Mutations in a minibinder designed against an archaeal NifU family protein

Target, a NifU family protein from Archaea: MADIDRATILASVGPIQAVLDAHDGEVNVVSTEGGIISISLEGGCTGCSATPTTAMQIYYSLMKLEDVNDVIFLNGELPEYMRAFIDDKLKIEP

Starting binder, 94 residues: DHQRLVRDYIPFAFRALDQMAEATRRFGMFKLLRRALRLRKRLKKIAKRFNKAEKKLGVLSEKELKKFERELNGIMNEYFEVHDKFHAEIRRRN

Predicted structure:
Amino acid sequence: MADIDRATILASVGPIQAVLDAHDGEVNVVSTEGGIISISLEGGCTGCSATPTTAMQIYYSLMKLEDVNDVIFLNGELPEYMRAFIDDKLKIEP
Amino acid sequence: DHQRLVRDYIPFAFRALDQMAEATRRFGMFKLLRRALRLRKRLKKIAKRFNKAEKKLGVLSEKELKKFERELNGIMNEYFEVHDKFHAEIRRRN
Repeated sequence: MADIDRATILASVGPIQAVLDAHDGEVNVVSTEGGIISISLEGGCTGCSATPTTAMQIYYSLMKLEDVNDVIFLNGELPEYMRAFIDDKLKIEP
Repeated sequence: DHQRLVRDYIPFAFRALDQMAEATRRFGMFKLLRRALRLRKRLKKIAKRFNKAEKKLGVLSEKELKKFERELNGIMNEYFEVHDKFHAEIRRRN
């Protein structure tokens, strides 16, 4: 059983959340079941140009954690080319 | 298309570096701030070369696009080094 706790996830994205607060943005952890972290990015910066970079930062930070098997952005904020780049950088098998 | 991907990659990278500069400045990490700003200057030069090439040629060859993409990947690889050091310092402070 490799369920990562919500507090660890929030600590990993904490510095990113501090920057998001200036734009009334919010990182919501919707599910952690089976090590698959479902993220919803909400607030005033929804759909803004900064949201894909925030998704990138979260993906990179969480996929490095041993108990995290995948990270899913419910609104599709993570550009596929950046996911592929990070997967290759972290040696994640498709 | 590949040219659109490269064109969209540039502002994405600017936003990532600007967020990192804001974070490092907010937390007083001036060595990391200097690295982020240096990367931003390199990115600005890449962007100018890309914009000039688009203006002159309209449609860039695959060879040209792959060269720009490699340079942008290099920027992002260094960005992730700064990102890792930033988060390590945050953990040290906490």

The site was mostly helical and included a nonpolar patch at target P52, M56, Y81, M82 and F85, polar side chains at T53, T54 and Q57, and an adjoining surface at P15, Y60 and K64. The binder met it with helices 1 and 3. All structures and binding effects described here are predictions, and none was measured. Each design was made from, and compared with, the best one so far, called the parent.

The first design, F80L in binder helix 3, performed on a par with the parent in silico. F80 had lain against target M56, Y60, F85, I86 and K89, and the smaller leucine reached all but M56. Binder M76 also lost touch with M56, while binder H87 gained target I16. The mutation was not retained.

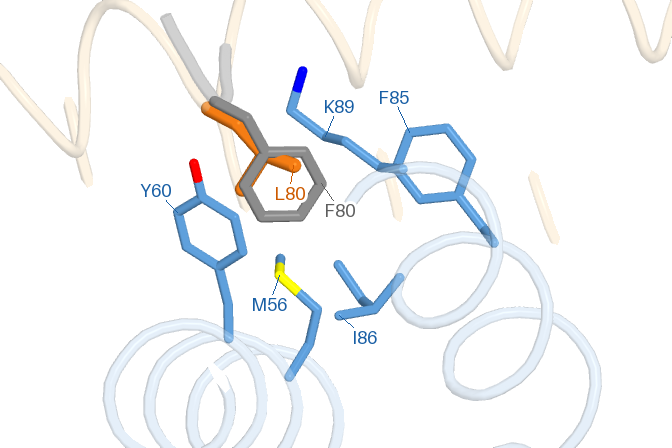
Binder F80L beside target M56, Y60, F85, I86 and K89, with the old side chain gray, the new one orange and target residues blue. The close-ups each come from a single predicted structure, whose polar contacts are dashed; some don't hold up in repeat predictions, and the text doesn't count them.

H87S, farther along helix 3, was expected to enhance affinity and became the parent. Both histidine and serine touched target P15. Around them, binder F86 shifted from P15 to target V19, binder R26 and H83 gained target A22 and Q57, respectively, and binder Q19 lost its hydrogen bond to target T53. The smaller side chain may have let the helices settle differently.

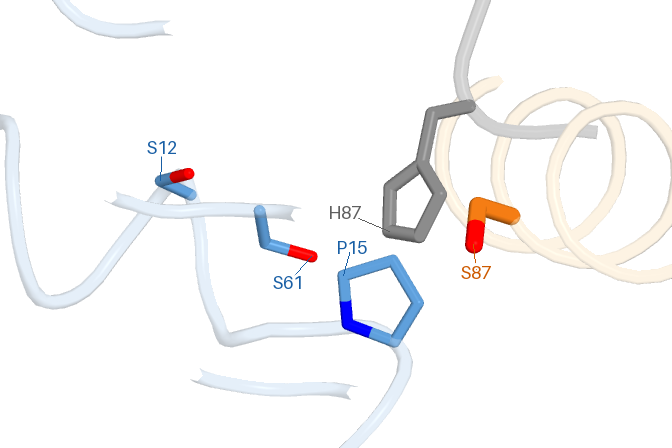
Binder H87S with target S12, P15 and S61.

A design combining F12W, R26K, F27L and D84E underperformed badly in silico and could not be placed reliably on the target. In the parent, binder F12 sat among target P52, T53, M56, P79 and M82, binder R26 and F27 touched target A22 and A18, and binder D84 formed a hydrogen bond with target Y60 and a salt bridge with K64. Tryptophan may have been too bulky, or glutamate too long, but no single cause was isolated.

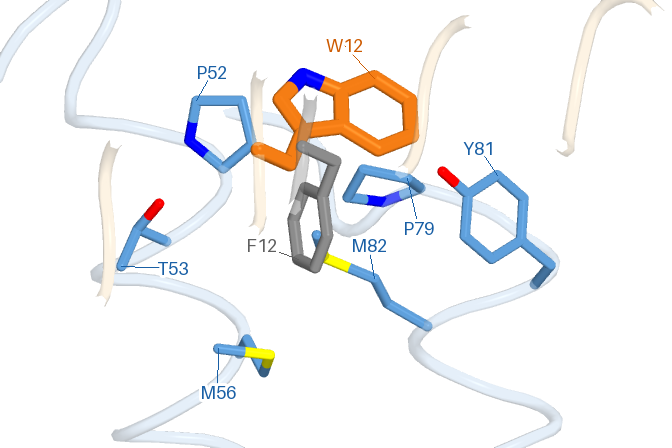
Binder F12W with target P52, T53, M56, P79, Y81 and M82.

F80L, now on the S87 background, outperformed the parent in silico and was carried forward. Leucine kept target Y60, F85 and K89 and gave up M56 and I86. These contacts did not explain the gain, and the earlier neutral result suggested that it depended on the rest of the binder.

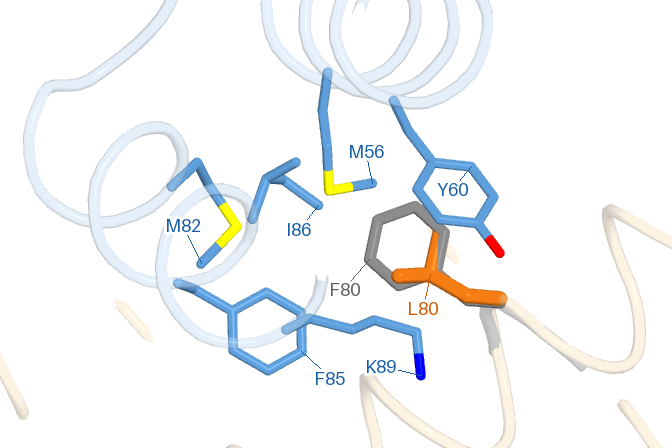
Binder F80L with target M56, Y60, M82, F85, I86 and K89.

A23N in helix 1 left predicted affinity essentially unchanged and was not kept. Asparagine rested on target V19, as alanine had. Binder R91 gained a hydrogen bond to the backbone of target A11, but binder Q19 and E22 lost theirs to target Q57 and H23, and binder R26 left target A22.

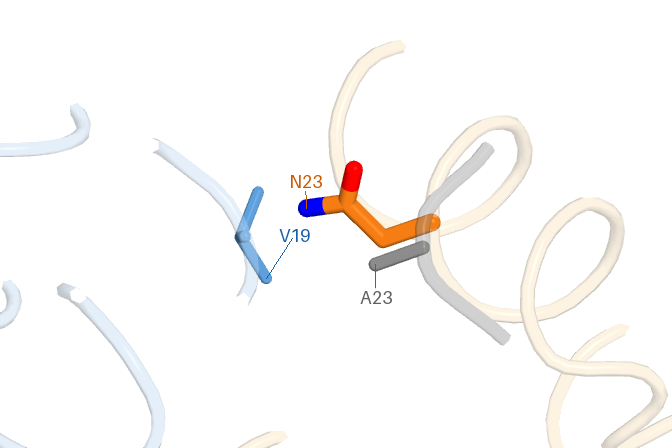
Binder A23N with target V19.

Together, F12N, A16V, E22L and N73H were expected to reduce affinity sharply. Binder N12 touched target T53 and M82 and hydrogen-bonded to Y81, but no longer covered P52, M56 or P79. Binder V16 met target T53 more fully, L22 replaced a hydrogen bond to target H23 with packing, and H73 stayed on target F85. Binder Y9 also lost target M82, and binder R91 lost target S12 and P15. A small polar residue in place of an aromatic ring on a nonpolar patch was a plausible cause, though it was not tested alone.

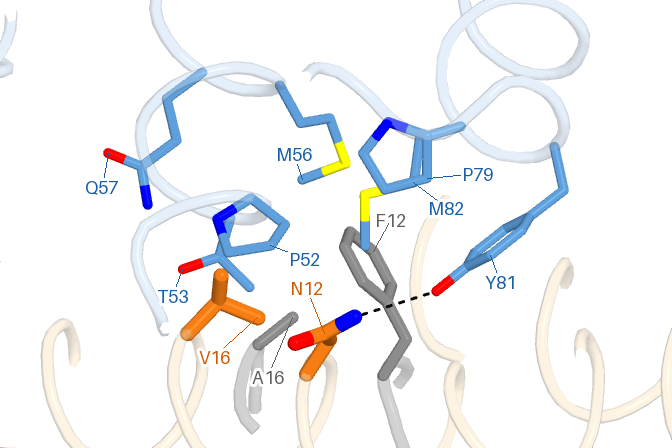
Binder F12N and A16V with target P52, T53, M56, Q57, P79, Y81 and M82.

The pair A16V and Y79F roughly matched the parent in silico and was set aside. Valine packed against target T53, which alanine had only grazed. Binder F79 lacked the hydroxyl that had bonded to target Q57, but its ring lay against both M56 and Q57. The hydroxyl therefore seemed dispensable, at least alongside V16.

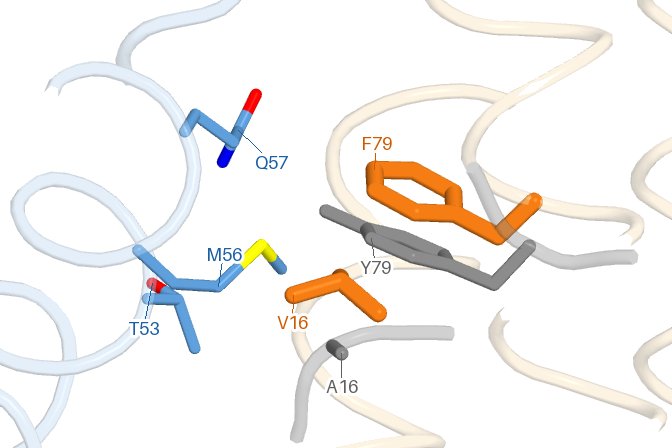
Binder Y79F and A16V with target T53, M56 and Q57.

N77T in helix 3 had little effect on expected affinity and was not adopted. Asparagine had touched target F85 and hydrogen-bonded to K89, whereas the shorter threonine only packed against K89. Binder L80 exchanged target K89 for I86. The lost hydrogen bond apparently contributed little.

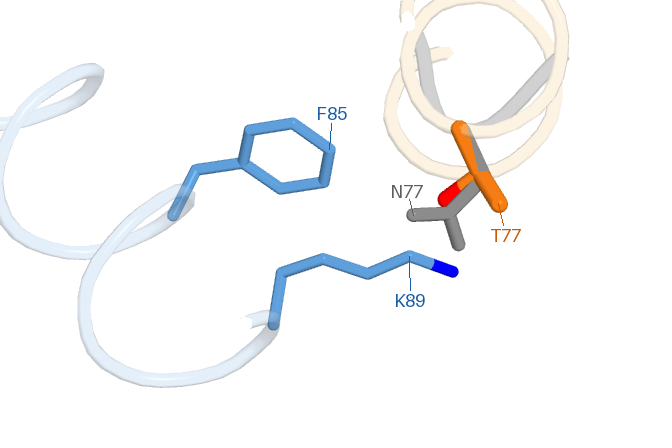
Binder N77T with target F85 and K89.

Q19K with H83F underperformed the parent in silico. Binder Q19 had hydrogen-bonded to target T54 and Q57, while the lysine formed salt bridges with target D21 and D24 instead. Binder E22 lost its bond to target H23 and came close to the like-charged D21. Binder F83 kept the histidine's contacts with target Q57 and Y60 and added I16. The new salt bridges may not have repaid the lost hydrogen bonds and the charge repulsion.

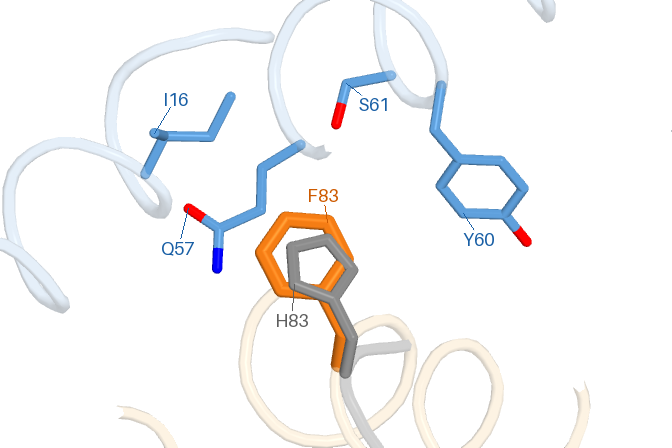
Binder H83F with target I16, Q57, Y60 and S61.

Shortening two side chains with L5A and Y79S was expected to reduce affinity. Binder L5 had rested on target Y81, and binder Y79 had covered target M56 and bonded to Q57. Neither replacement held a steady contact with the target. Lost packing was the likely cost, although its division between the positions was unknown.

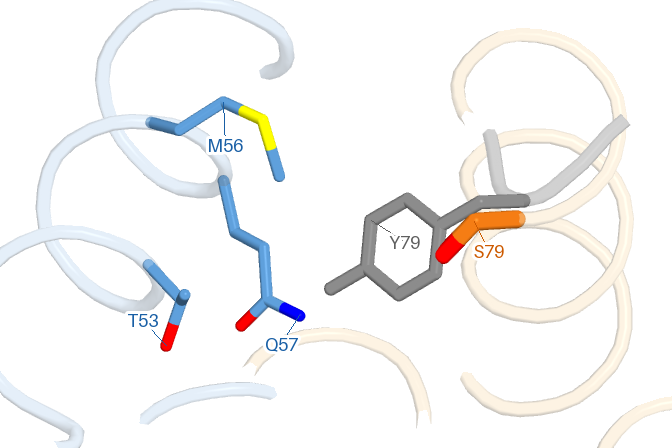
Binder Y79S with target T53, M56 and Q57.

The design carrying L5F, A23G, M76Y and R91M fell far below the parent in silico, with no dependable bound arrangement. In the parent, binder L5 touched target Y81, A23 touched target V19, and M76 lay against target M56 and F85. Binder R91 packed on target P15 and bonded to the backbone of S12. Crowding by the new rings, a helix loosened by glycine and the loss of arginine's hydrogen bond were all possible causes.

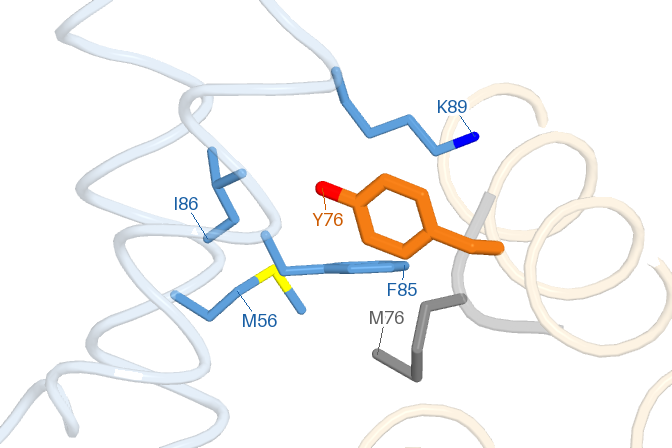
Binder M76Y with target M56, F85, I86 and K89.

R26Q with H83F was expected to enhance affinity, and both entered the parent. Binder Q26 only brushed target A22, where arginine had packed, and binder Q19 and E22 lost their hydrogen bonds to target Q57 and H23. Binder F83 again added target I16 to Q57 and Y60, a fairly nonpolar setting that plausibly suited phenylalanine. Neither mutation was tested alone, but the contrast pointed to Q19K as the liability in the earlier pairing with H83F.

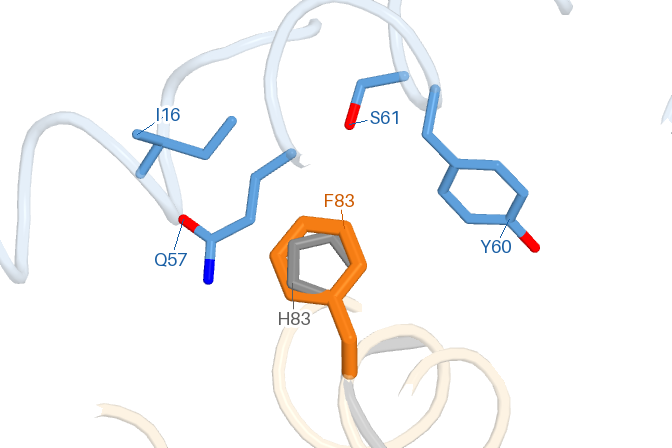
Binder H83F with target I16, Q57, Y60 and S61.

On this new parent, N77T again made no appreciable difference in silico and was dropped. Threonine gave up the hydrogen bond to target K89 and made only glancing contact with it and F85. Binder R15 gained a bond to the backbone of target S49, and binder L80 reached target I86.

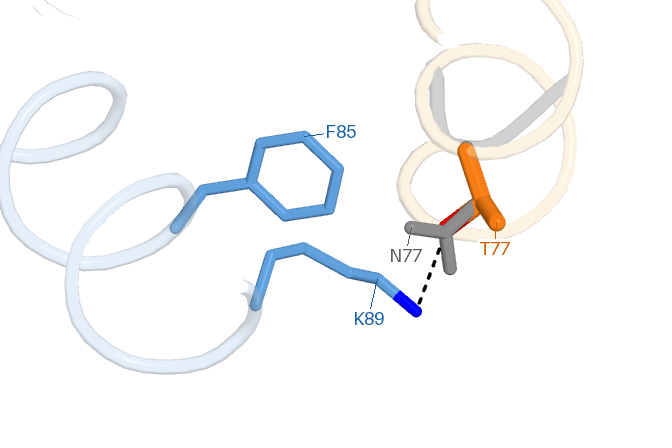
Binder N77T with target F85 and K89.

L5M, A23N, K66A and K67R together outperformed the parent in silico and were all carried forward. Binder M5 and N23 kept the existing contacts with target Y81 and V19, while binder positions 66 and 67 had no steady target contact before or after. Binder M76 gained target M82, and binder R91 bonded to the backbone of target A11, as it had with A23N alone. That single mutation had been neutral on an earlier parent, so the gain could not be assigned to any one change.

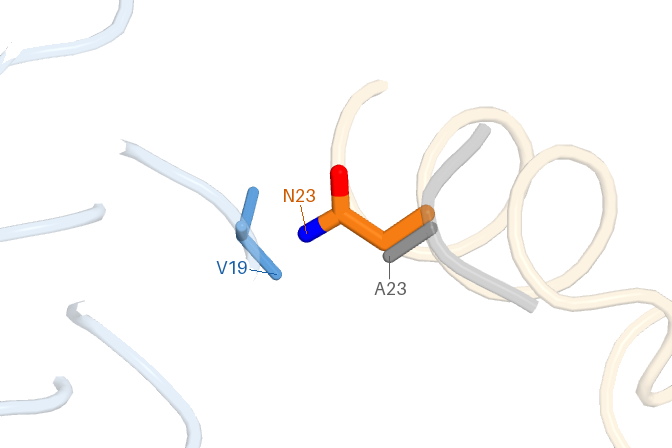
Binder A23N with target V19.

S87P was expected to cause a large drop in affinity. Proline still touched target P15, but binder R91 lost its hydrogen bonds to the backbone of target A11 and S12, and binder Q19 lost its bond to target T54. Proline lacks the amide hydrogen that a helix needs, so it probably distorted the end of helix 3, which carried R91 one turn later.

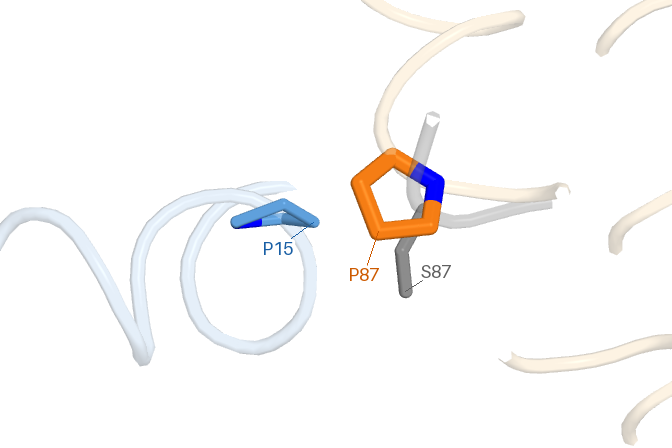
Binder S87P with target P15.

With N77Y, expected affinity stayed about the same, and the parent was retained. Tyrosine replaced the hydrogen bond to target K89 with one to D88 and packed against F85 and K89. Binder L80 gained target I86, while binder M76 lost target M82. As with threonine, position 77 appeared tolerant of substitution.

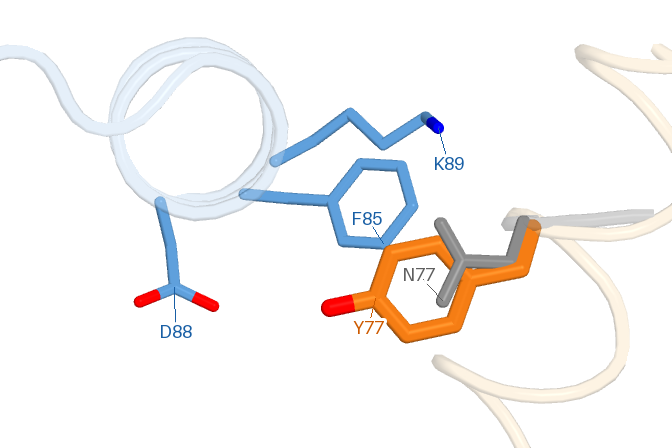
Binder N77Y with target F85, D88 and K89.

The best design overall carried L5M, A23N, R26Q, K66A, K67R, F80L, H83F and H87S. It far outperformed the starting binder in silico, and its interface was predicted with confidence.

Final binder: DHQRMVRDYIPFAFRALDQMAENTRQFGMFKLLRRALRLRKRLKKIAKRFNKAEKKLGVLSEKELARFERELNGIMNEYLEVFDKFSAEIRRRN

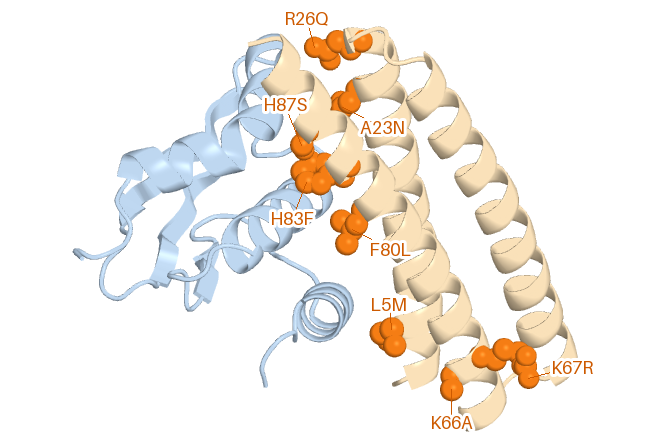
The final complex, with the target pale blue, the binder pale orange and side chains that differ from the start shown as orange spheres.

Overall, the predictions favored nonpolar coverage of target P52, M56, Y81, M82 and F85 by binder F12, Y9, M76 and methionine or leucine at position 5. They favored tyrosine or phenylalanine at binder 79 against target M56 and Q57, leucine at 80 between target Y60 and F85 once S87 was present, and phenylalanine at 83, alongside Q26, reaching target I16. Serine was preferred to histidine or proline at binder 87, beside target P15. The best design also kept polar links from binder Q19 to target T53 and T54, from binder D84 to target Y60 and K64, and from binder R91 to the target backbone at A11 and S12, while binder 77 accepted asparagine, threonine or tyrosine. The clearest thing to avoid was proline at binder 87. On the weaker evidence of combined mutations, the predictions also disfavored replacing binder F12 with tryptophan or asparagine, placing lysine at 19, shortening 5 and 79 together, and introducing F5, G23, Y76 and M91 as a set.